# Nanobody design against an EVE domain-containing protein

The target is an EVE domain-containing protein from Desulfatiglans.

Target sequence: MMKRKPGDVILVYYQDAPAIYARIEAIEPDVKPGWCQVTLLFLSVPSQVVRWILRESYVDGEPFTMGGQAVRLEEVRAAPPATTSEGPAAENGEGRKGSARVIPFKKPT

Starting nanobody, numbered sequentially rather than by an antibody scheme: QVQLVESGGGLVQAGGSLRLSCAASGRTIRNYNMAWFRQAPGKEREFVAAVNIFGGTNYADSVKGRFTISRDNAKNTVFLQMNSLKPEDTAVYYCAATRWPEGLSDPDNYAYWGQGTQVTVSS

Predicted starting complex, target first:
């Protein structure tokens, strides 16, 4: 069962170094079972659409090689907002007492 | 579909150099792992070199240190610089393209092929 889906953002690692962010635009079955045609929007300037054929497990982050070179796709998660340490109620921000900077995620930049 | 056209082949003396070009059309090669293969008369098609979509390369042992594959995605072209040529390098050279990530030395993994360009190395 695949974890990744269209709309997800991933970071492509090449030879164990971060190389490029991409958004998954589509995942479609390939004629070969267990393989997908994956449409990625590479988030360069300008952005570029690429289509790879990958095993389902590679899309979910299993490392693979491409001409002997290591590649893997890592899920991109937002860093958690800075939060104060909390008792049971503190986190949801302005909750009952309006507490945390439930801080909308940061301004652009 | 990707169409591939090789050029730059010819007759060259042993020890000489040639540069092959592979012009692609129909689609950008940015999405493809690209390779050169060669076939001498009476022999099977053999792997020469590949360049992946990240620019990483790998080579057959018989050409390491003498041949350099490169790609120019803006010009939609792949090159093979061949130095220190030997009579054993005489073959038809084919450009090939695939979206498969693995097995780049296996010709069965390539979907698109050029018509080939002849390289003849005389001693």
């Amino acid at each position: 069962m695949m974890k990744r889906k269209p709309g997800d953002v991933i970071l492509v690692y090449y030879q164990d170094a971060p190389a490029i962010y991409a958004r998954i635009e589509a995942i479609e079955p390939d004629v070969k079972p267990g393989w997908c045609q994956v449409t990625l929007l590479f988030l360069s300037v300008p952005s570029q659409v690429v289509r790879w054929i990958l095993r389902e497990s590679y899309v979910d982050g299993e490392p693979f090689t491409m001409g002997g070179q290591a590649v893997r796709l890592e899920e991109v998660r937002a860093a958690p907002p800075a939060t104060t340490s909390e008792g049971p109620a503190a986190e949801n921000g302005e909750g009952r007492k309006g507490s945390a900077r439930v801080i909308p995620f940061k301004k652009p930049t | 579909q990707v169409q591939l056209v090789e050029s730059g082949g010819g007759l060259v003396q042993a020890g000489g150099s040639l540069r092959l070009s592979c012009a692609a059309s129909g689609r950008t090669i940015r999405n493809y792992n690209m390779a050169w293969f060669r076939q001498a008369p009476g022999k099977e098609r053999e792997f020469v070199a590949a360049v992946n979509i990240f620019g990483g390369t790998n080579y057959a042992d018989s050409v390491k240190g003498r041949f350099t594959i490169s790609r120019d995605n803006a010009k939609n072209t792949v090159f093979l610089q061949m130095n220190s040529l030997k009579p054993e390098d005489t073959a038809v050279y084919y450009c090939a393209a695939t979206r498969w990530p693995e097995g780049l030395s296996d010709p069965d993994n390539y979907a698109y092929w050029g018509q080939g360009t002849q390289v003849t190395v005389s001693s």

All structures and binding outcomes here are computer predictions, not measurements.

## CDR1 and the CDR2 hydrophobic patch

The first variant makes N31→F in the starting design, which is the reference until another replaces it. Binder N31 rests against target V50. With this edit, the binder is predicted to track the reference closely. The ring also reaches target F42 and Q48, but the wider contact brings no evident benefit, and the edit is not kept.

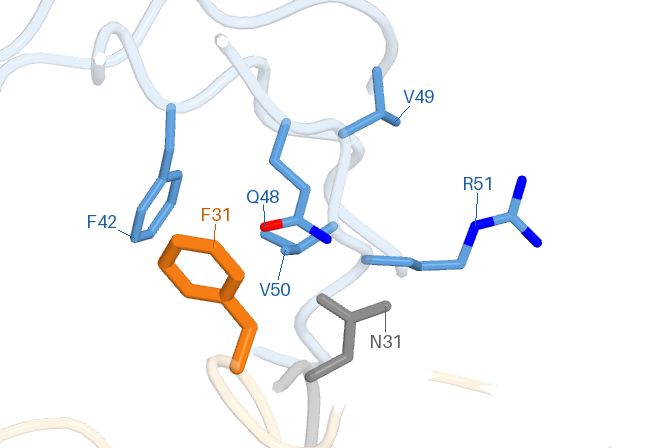
N31→F beside target F42, Q48 and V50, with the old side chain gray, the new one orange and target residues blue. In every panel, a dashed line is a polar contact in that particular model; the discussion ignores those that don't recur across predictions.

Next come R30→S, F54→V and G56→R. Binder R30 hydrogen-bonds to target Q48, F54 lies against target V12, Y14, W52 and M66, and the G56 backbone bonds to target Y14. The modelled grip loosens greatly, and no reliable pose emerges. Losing the aromatic ring is a plausible cause, though the edits cannot be separated.

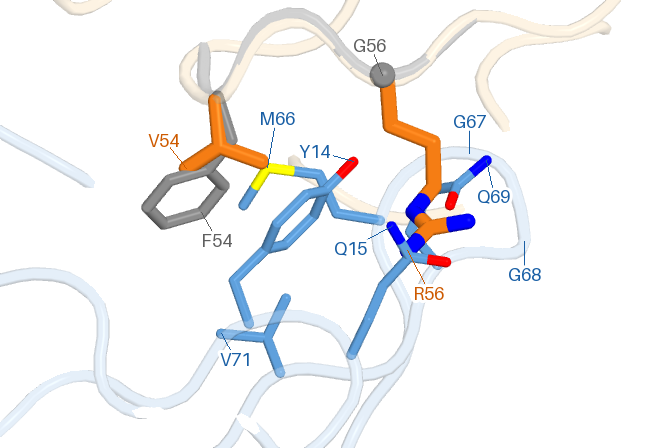
F54→V and G56→R laid onto the earlier design's pose, near target Y14, M66 and Q69.

N31→G, I53→V and F54→L alter the binder's contacts with target V50, W52 and the patch around Y14, respectively. Together they are likely detrimental to binding. The binder cannot be placed with confidence; all three side chains shrink, which may leave the hydrophobic surface poorly covered.

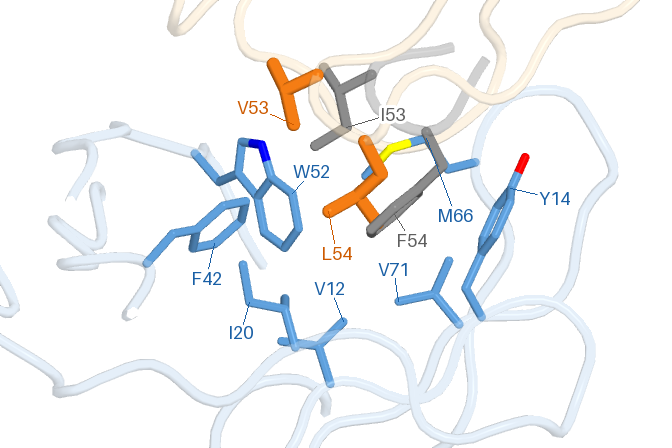
F54→L and I53→V near target Y14, F42, W52 and M66.

## Along the target strand from V50 to L54

R99→K changes a binder residue that lies against target R51 despite their like charges. The variant is expected to lose affinity, and its pose is uncertain. Lysine keeps the positive charge but lacks the flat guanidinium group, which may let two arginines stack.

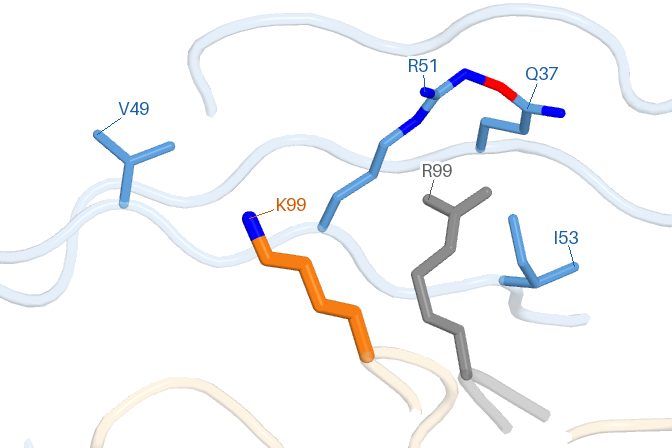
R99→K near target Q37, R51 and I53.

N31→T revisits the binder's contact with target V50. The predicted outcome against the reference is a wash. Threonine keeps that contact, while binder F54 gains target F42 and binder G56 loses its bond to target Y14. Position 31 seems to accept quite different side chains.

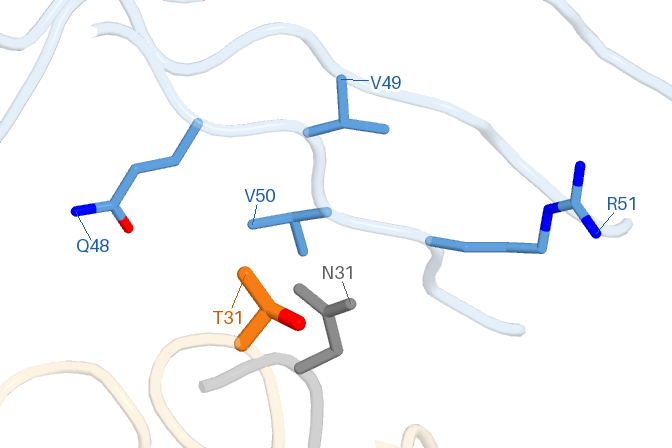
N31→T beside target Q48, V49 and V50.

P101→A replaces a CDR3 proline that touches target W35, I53, L54 and F64. Computed binding improves, and this variant becomes the reference. Alanine sits against target W52, L54 and F64, and the backbones of binder A101 and R99 both hydrogen-bond to the backbone of target I53. Proline has no amide hydrogen and restricts the chain, so removing it probably lets the loop pair with the target strand.

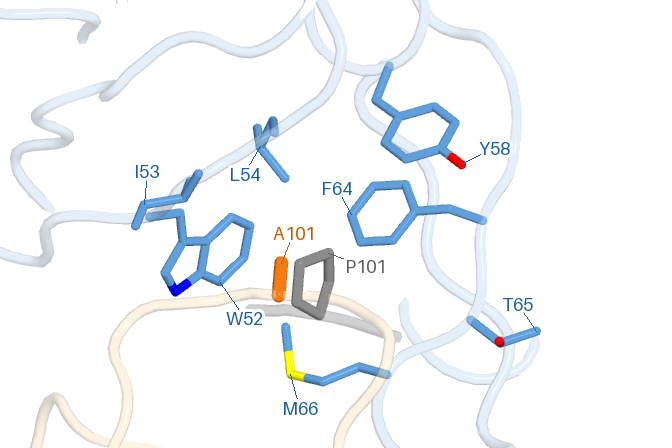
P101→A among target W52, I53, L54 and F64.

## Around target Y14, M66 and G67

N52→D and N58→T come together. Binder N52 hydrogen-bonds to target Y14 and the M66 backbone, while binder N58 touches target G67. With both edits, the binder is predicted to underperform the reference. D52 keeps the bond to target Y14 but not to M66, and T58 bonds to the target G67 backbone. Binder CDR1 also loses contacts along target Q48 to V50, which may contribute.

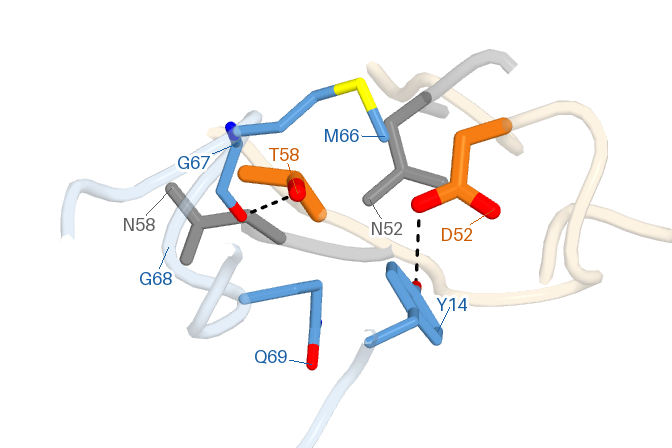
N52→D and N58→T near target Y14, M66 and G67.

F54→A removes the binder ring nestled among target Y14, F42, W52 and M66. The predicted hold weakens sharply, leaving no dependable pose. This edit isolates position 54 and suggests that the ring is an anchor a methyl group cannot replace.

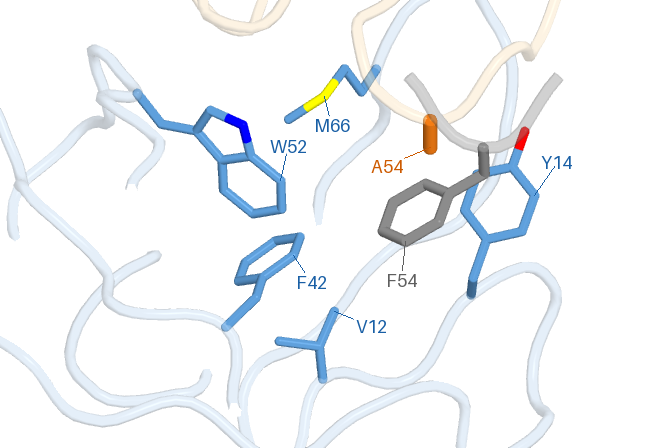
F54→A facing target Y14, F42, W52 and M66.

R30→N and L104→Y change binder residues that touch target Q48 and target M66 and G67, respectively. The pair is likely to harm binding. N30 only grazes target Q48, and Y104 leaves target M66 to lie along G67 and G68. Either lost contact could account for the decline.

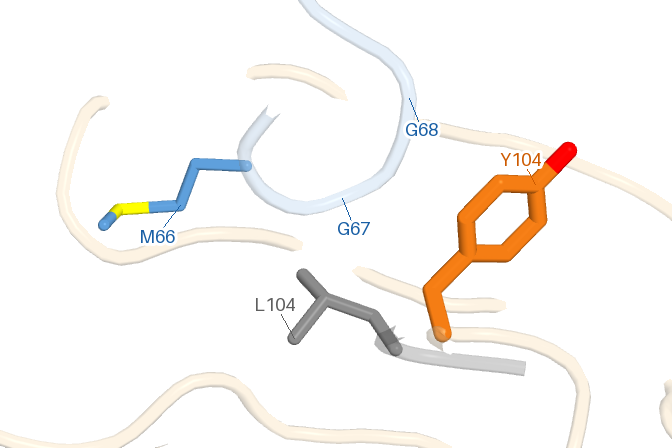
L104→Y beside target M66, G67 and G68.

N52→Y replaces the binder asparagine bonded to target Y14 and M66. The variant is expected to lose much of its affinity. No trustworthy pose is available, but tyrosine is probably too bulky for a site that holds a short polar group.

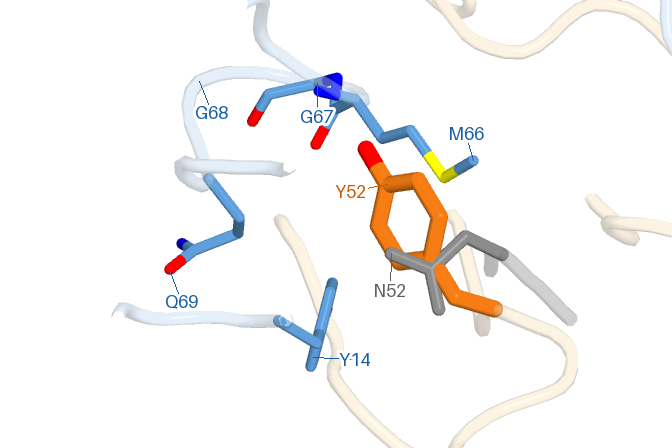
N52→Y near target Y14, M66 and Q69.

N31→S is paired with N52→D. In the reference, binder N31 touches target V50 and bonds to the V49 backbone, while binder N52 bonds to target Y14 and M66. The predicted result is a gain, and both edits join P101→A in the reference. S31 keeps target V50 and D52 keeps its bond to target Y14, though both bonds to the target backbone go. Binder F54 now also reaches target V12 and I20, so better seating of the ring may explain the gain. Since N52→D also appears in a weaker variant, it cannot take the credit alone.

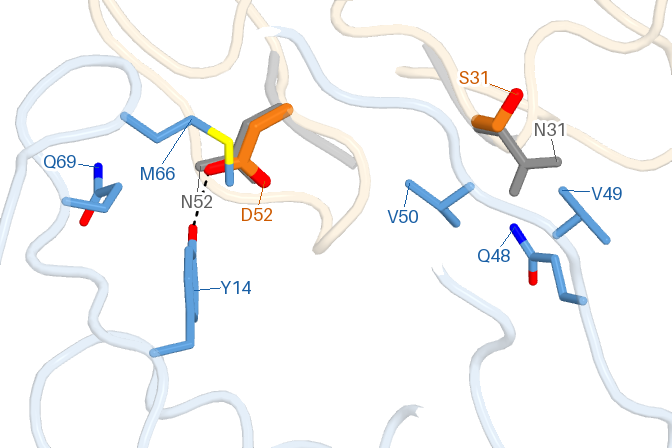
N52→D and N31→S near target Y14, V50 and M66.

## Where CDR2 and CDR3 flank target W52

F54→S and R99→H alter both loops. Binder F54 fills the patch of target V12, Y14, I20, F42, W52 and M66, while binder R99 touches target R51 and pairs with the target I53 backbone. Modelled binding falls far below the reference, with no credible pose. A small polar serine probably fails to fill the patch, although histidine may add to the loss.

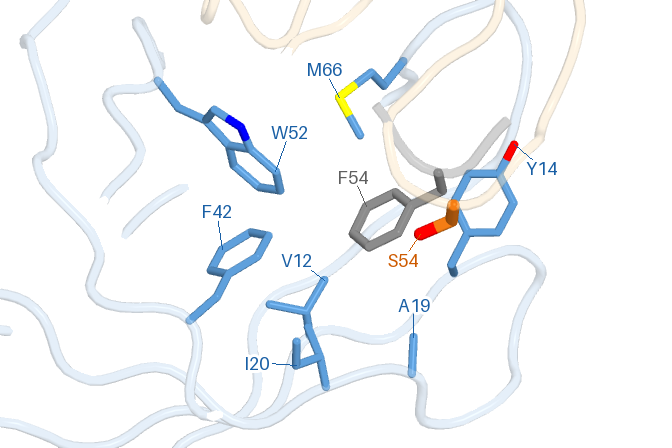
F54→S facing target V12, Y14, I20, F42 and W52.

R30→Y, R99→Y and A101→I replace binder residues touching target Q48, target R51 and I53, and target W52 and F64, respectively. With these edits, the binder is expected to trail the reference. Yet Y30 adds target F42 and V50, Y99 keeps the backbone bond, and I101 adds target L54, Y58 and M66. These broader contacts do not explain the loss.

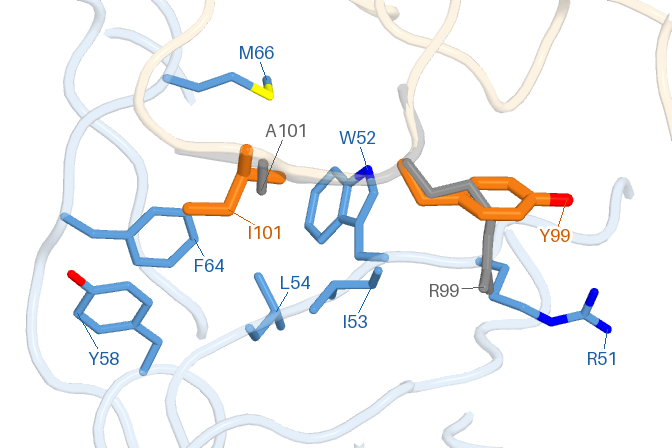
A101→I and R99→Y near target R51, W52, I53 and F64.

F54→D and W100→Y change the binder's ring in the hydrophobic patch and the tryptophan lying on target K32, W35 and I53. The computed grip is much looser, and the pose is unresolved. Burying a carboxylate among nonpolar residues is costly, making F54→D the likelier cause.

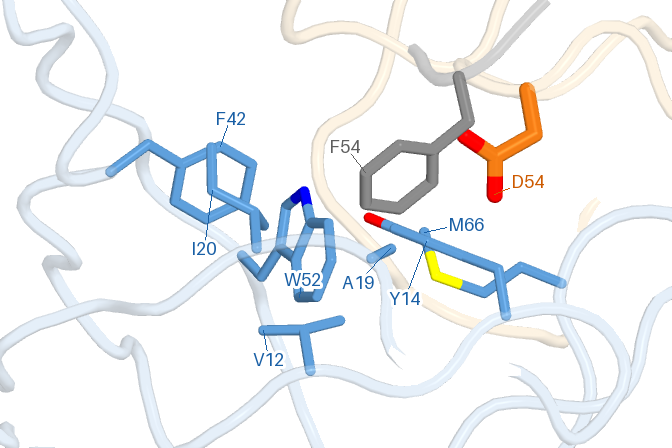
F54→D facing target V12, I20, F42, W52 and M66.

## The rim at target Q69 and the surface around Y58

T57→H changes a binder residue whose backbone hydrogen-bonds to target Q69. The edit is likely unfavorable for binding. Histidine makes only glancing contact with target Q69, and the bond is gone. The branched threonine may help hold the backbone in position.

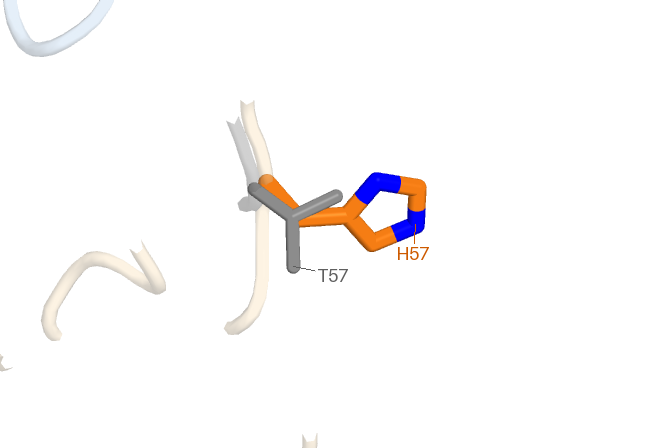
T57→H, with no target residue close enough to be drawn.

N58→R and E102→G replace the binder's contact with target G67 and its hydrogen bond to target Y58. The variant is predicted to lose affinity heavily. R58 just brushes target G67 and G68, and G102 leaves target Y58 for a backbone bond with target G67. Binder F54, T57 and A101 also lose contacts, suggesting a disturbance across both loops.

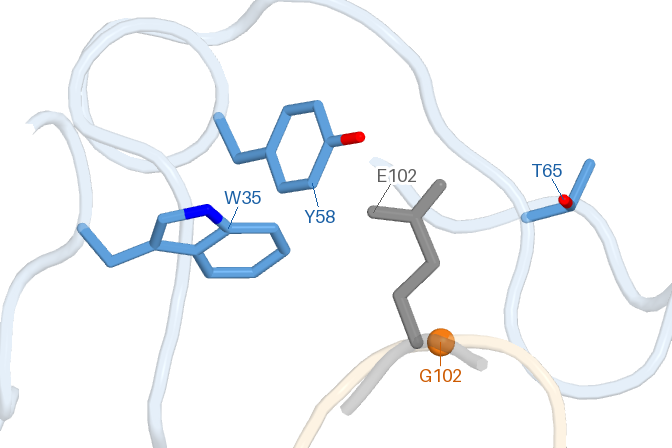
E102→G near target W35, Y58 and T65.

I53→M, A101→I and E102→L come next. Binder I53 touches target F42, V50 and W52, A101 touches target W52 and F64, and E102 bonds to target Y58. The computed outcome is a large loss. M53 keeps the same partners and I101 adds target L54 and M66, but L102 rests on target Y58 without bonding to it. That missing bond is a plausible cause, though not an isolated one.

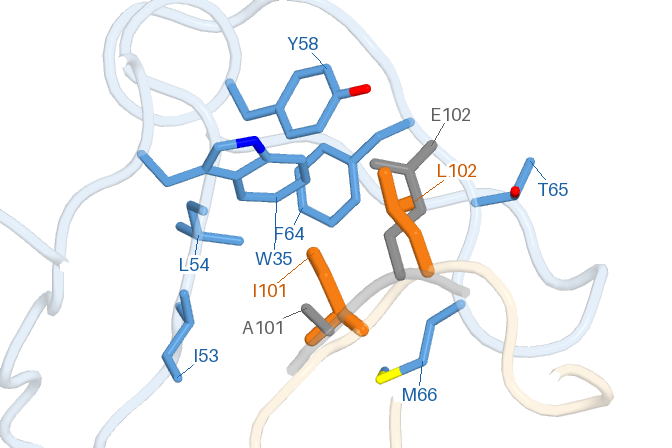
A101→I and E102→L among target W35, L54, Y58 and F64.

I53→V and A101→V change the same two hydrophobic binder positions beside target W52, along with N109→L at a position with no steady target contact. Predicted binding improves, and all three edits enter the reference. V53 retains only target W52, and L109 still has no steady partner. V101 touches target W52, L54, Y58, F64 and M66 and bonds to the target I53 backbone, while binder E102 gains a salt bridge to target R55. Valine may fill the site while allowing the backbone bond that I101 lacks, but the other edits could contribute.

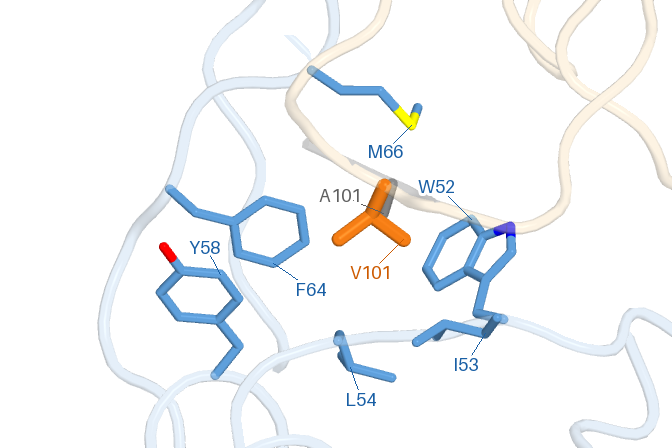
A101→V among target W52, I53, L54, Y58 and F64.

R30→G, N58→E and W100→Y replace binder residues touching target Q48, target G67, and target K32, W35 and I53, respectively. With these edits, the binder is expected to bind about as well as the reference, which stays unchanged. G30 scarcely reaches target Q48, E58 keeps target G67, and Y100 keeps the tryptophan's partners while bonding to target D30. Binder E102 loses its salt bridge, so gains and losses may cancel.

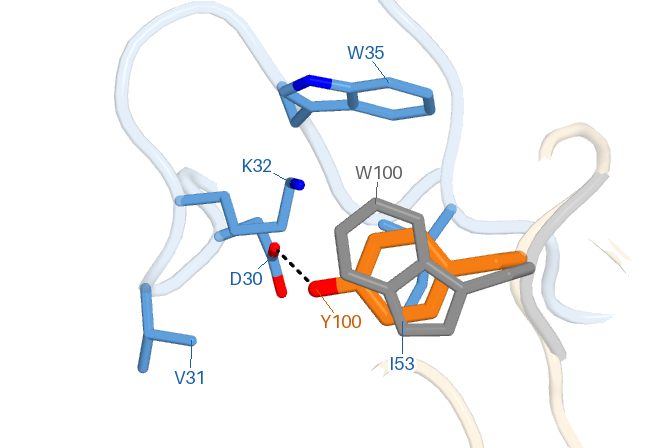
W100→Y beside target D30, K32, W35 and I53.

## The interface as a whole

The best design carries N31→S, N52→D, I53→V, P101→V and N109→L. It is predicted to bind far better than the starting design, with a confidently modelled interface.

Final sequence: QVQLVESGGGLVQAGGSLRLSCAASGRTIRSYNMAWFRQAPGKEREFVAAVDVFGGTNYADSVKGRFTISRDNAKNTVFLQMNSLKPEDTAVYYCAATRWVEGLSDPDLYAYWGQGTQVTVSS

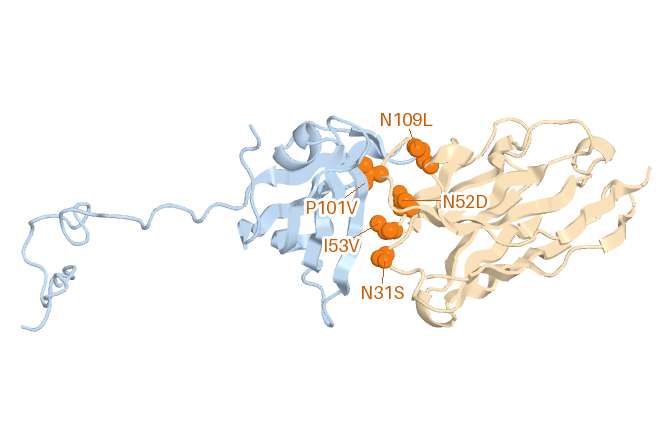
The final complex, with the target pale blue, the binder pale orange and side chains that differ from the start as orange spheres.

The predictions favor two hydrophobic anchors around target W52. One is binder F54, in the patch that includes target Y14, F42 and M66. Every variant replacing it fares worse, although only alanine is tested alone and no other aromatic is tried. The other is a small nonpolar residue at binder position 101, alanine or valine, that leaves CDR3 free to pair with the backbone of target I53. Proline is less favorable there, and isoleucine appears only in combinations predicted to be weaker.

Around these anchors, the predictions favor short polar asparagine or aspartate at binder position 52, facing target Y14, and disfavor tyrosine. They prefer threonine to histidine at binder 57 and arginine to lysine at 99. Binder E102, facing target Y58 and R55, looks worth keeping, since both combinations that remove it fall far behind.

Binder position 31 is tolerant, and position 100 appears to accept tyrosine as well as tryptophan. Bulk added merely to touch more of the target brings no dependable predicted gain.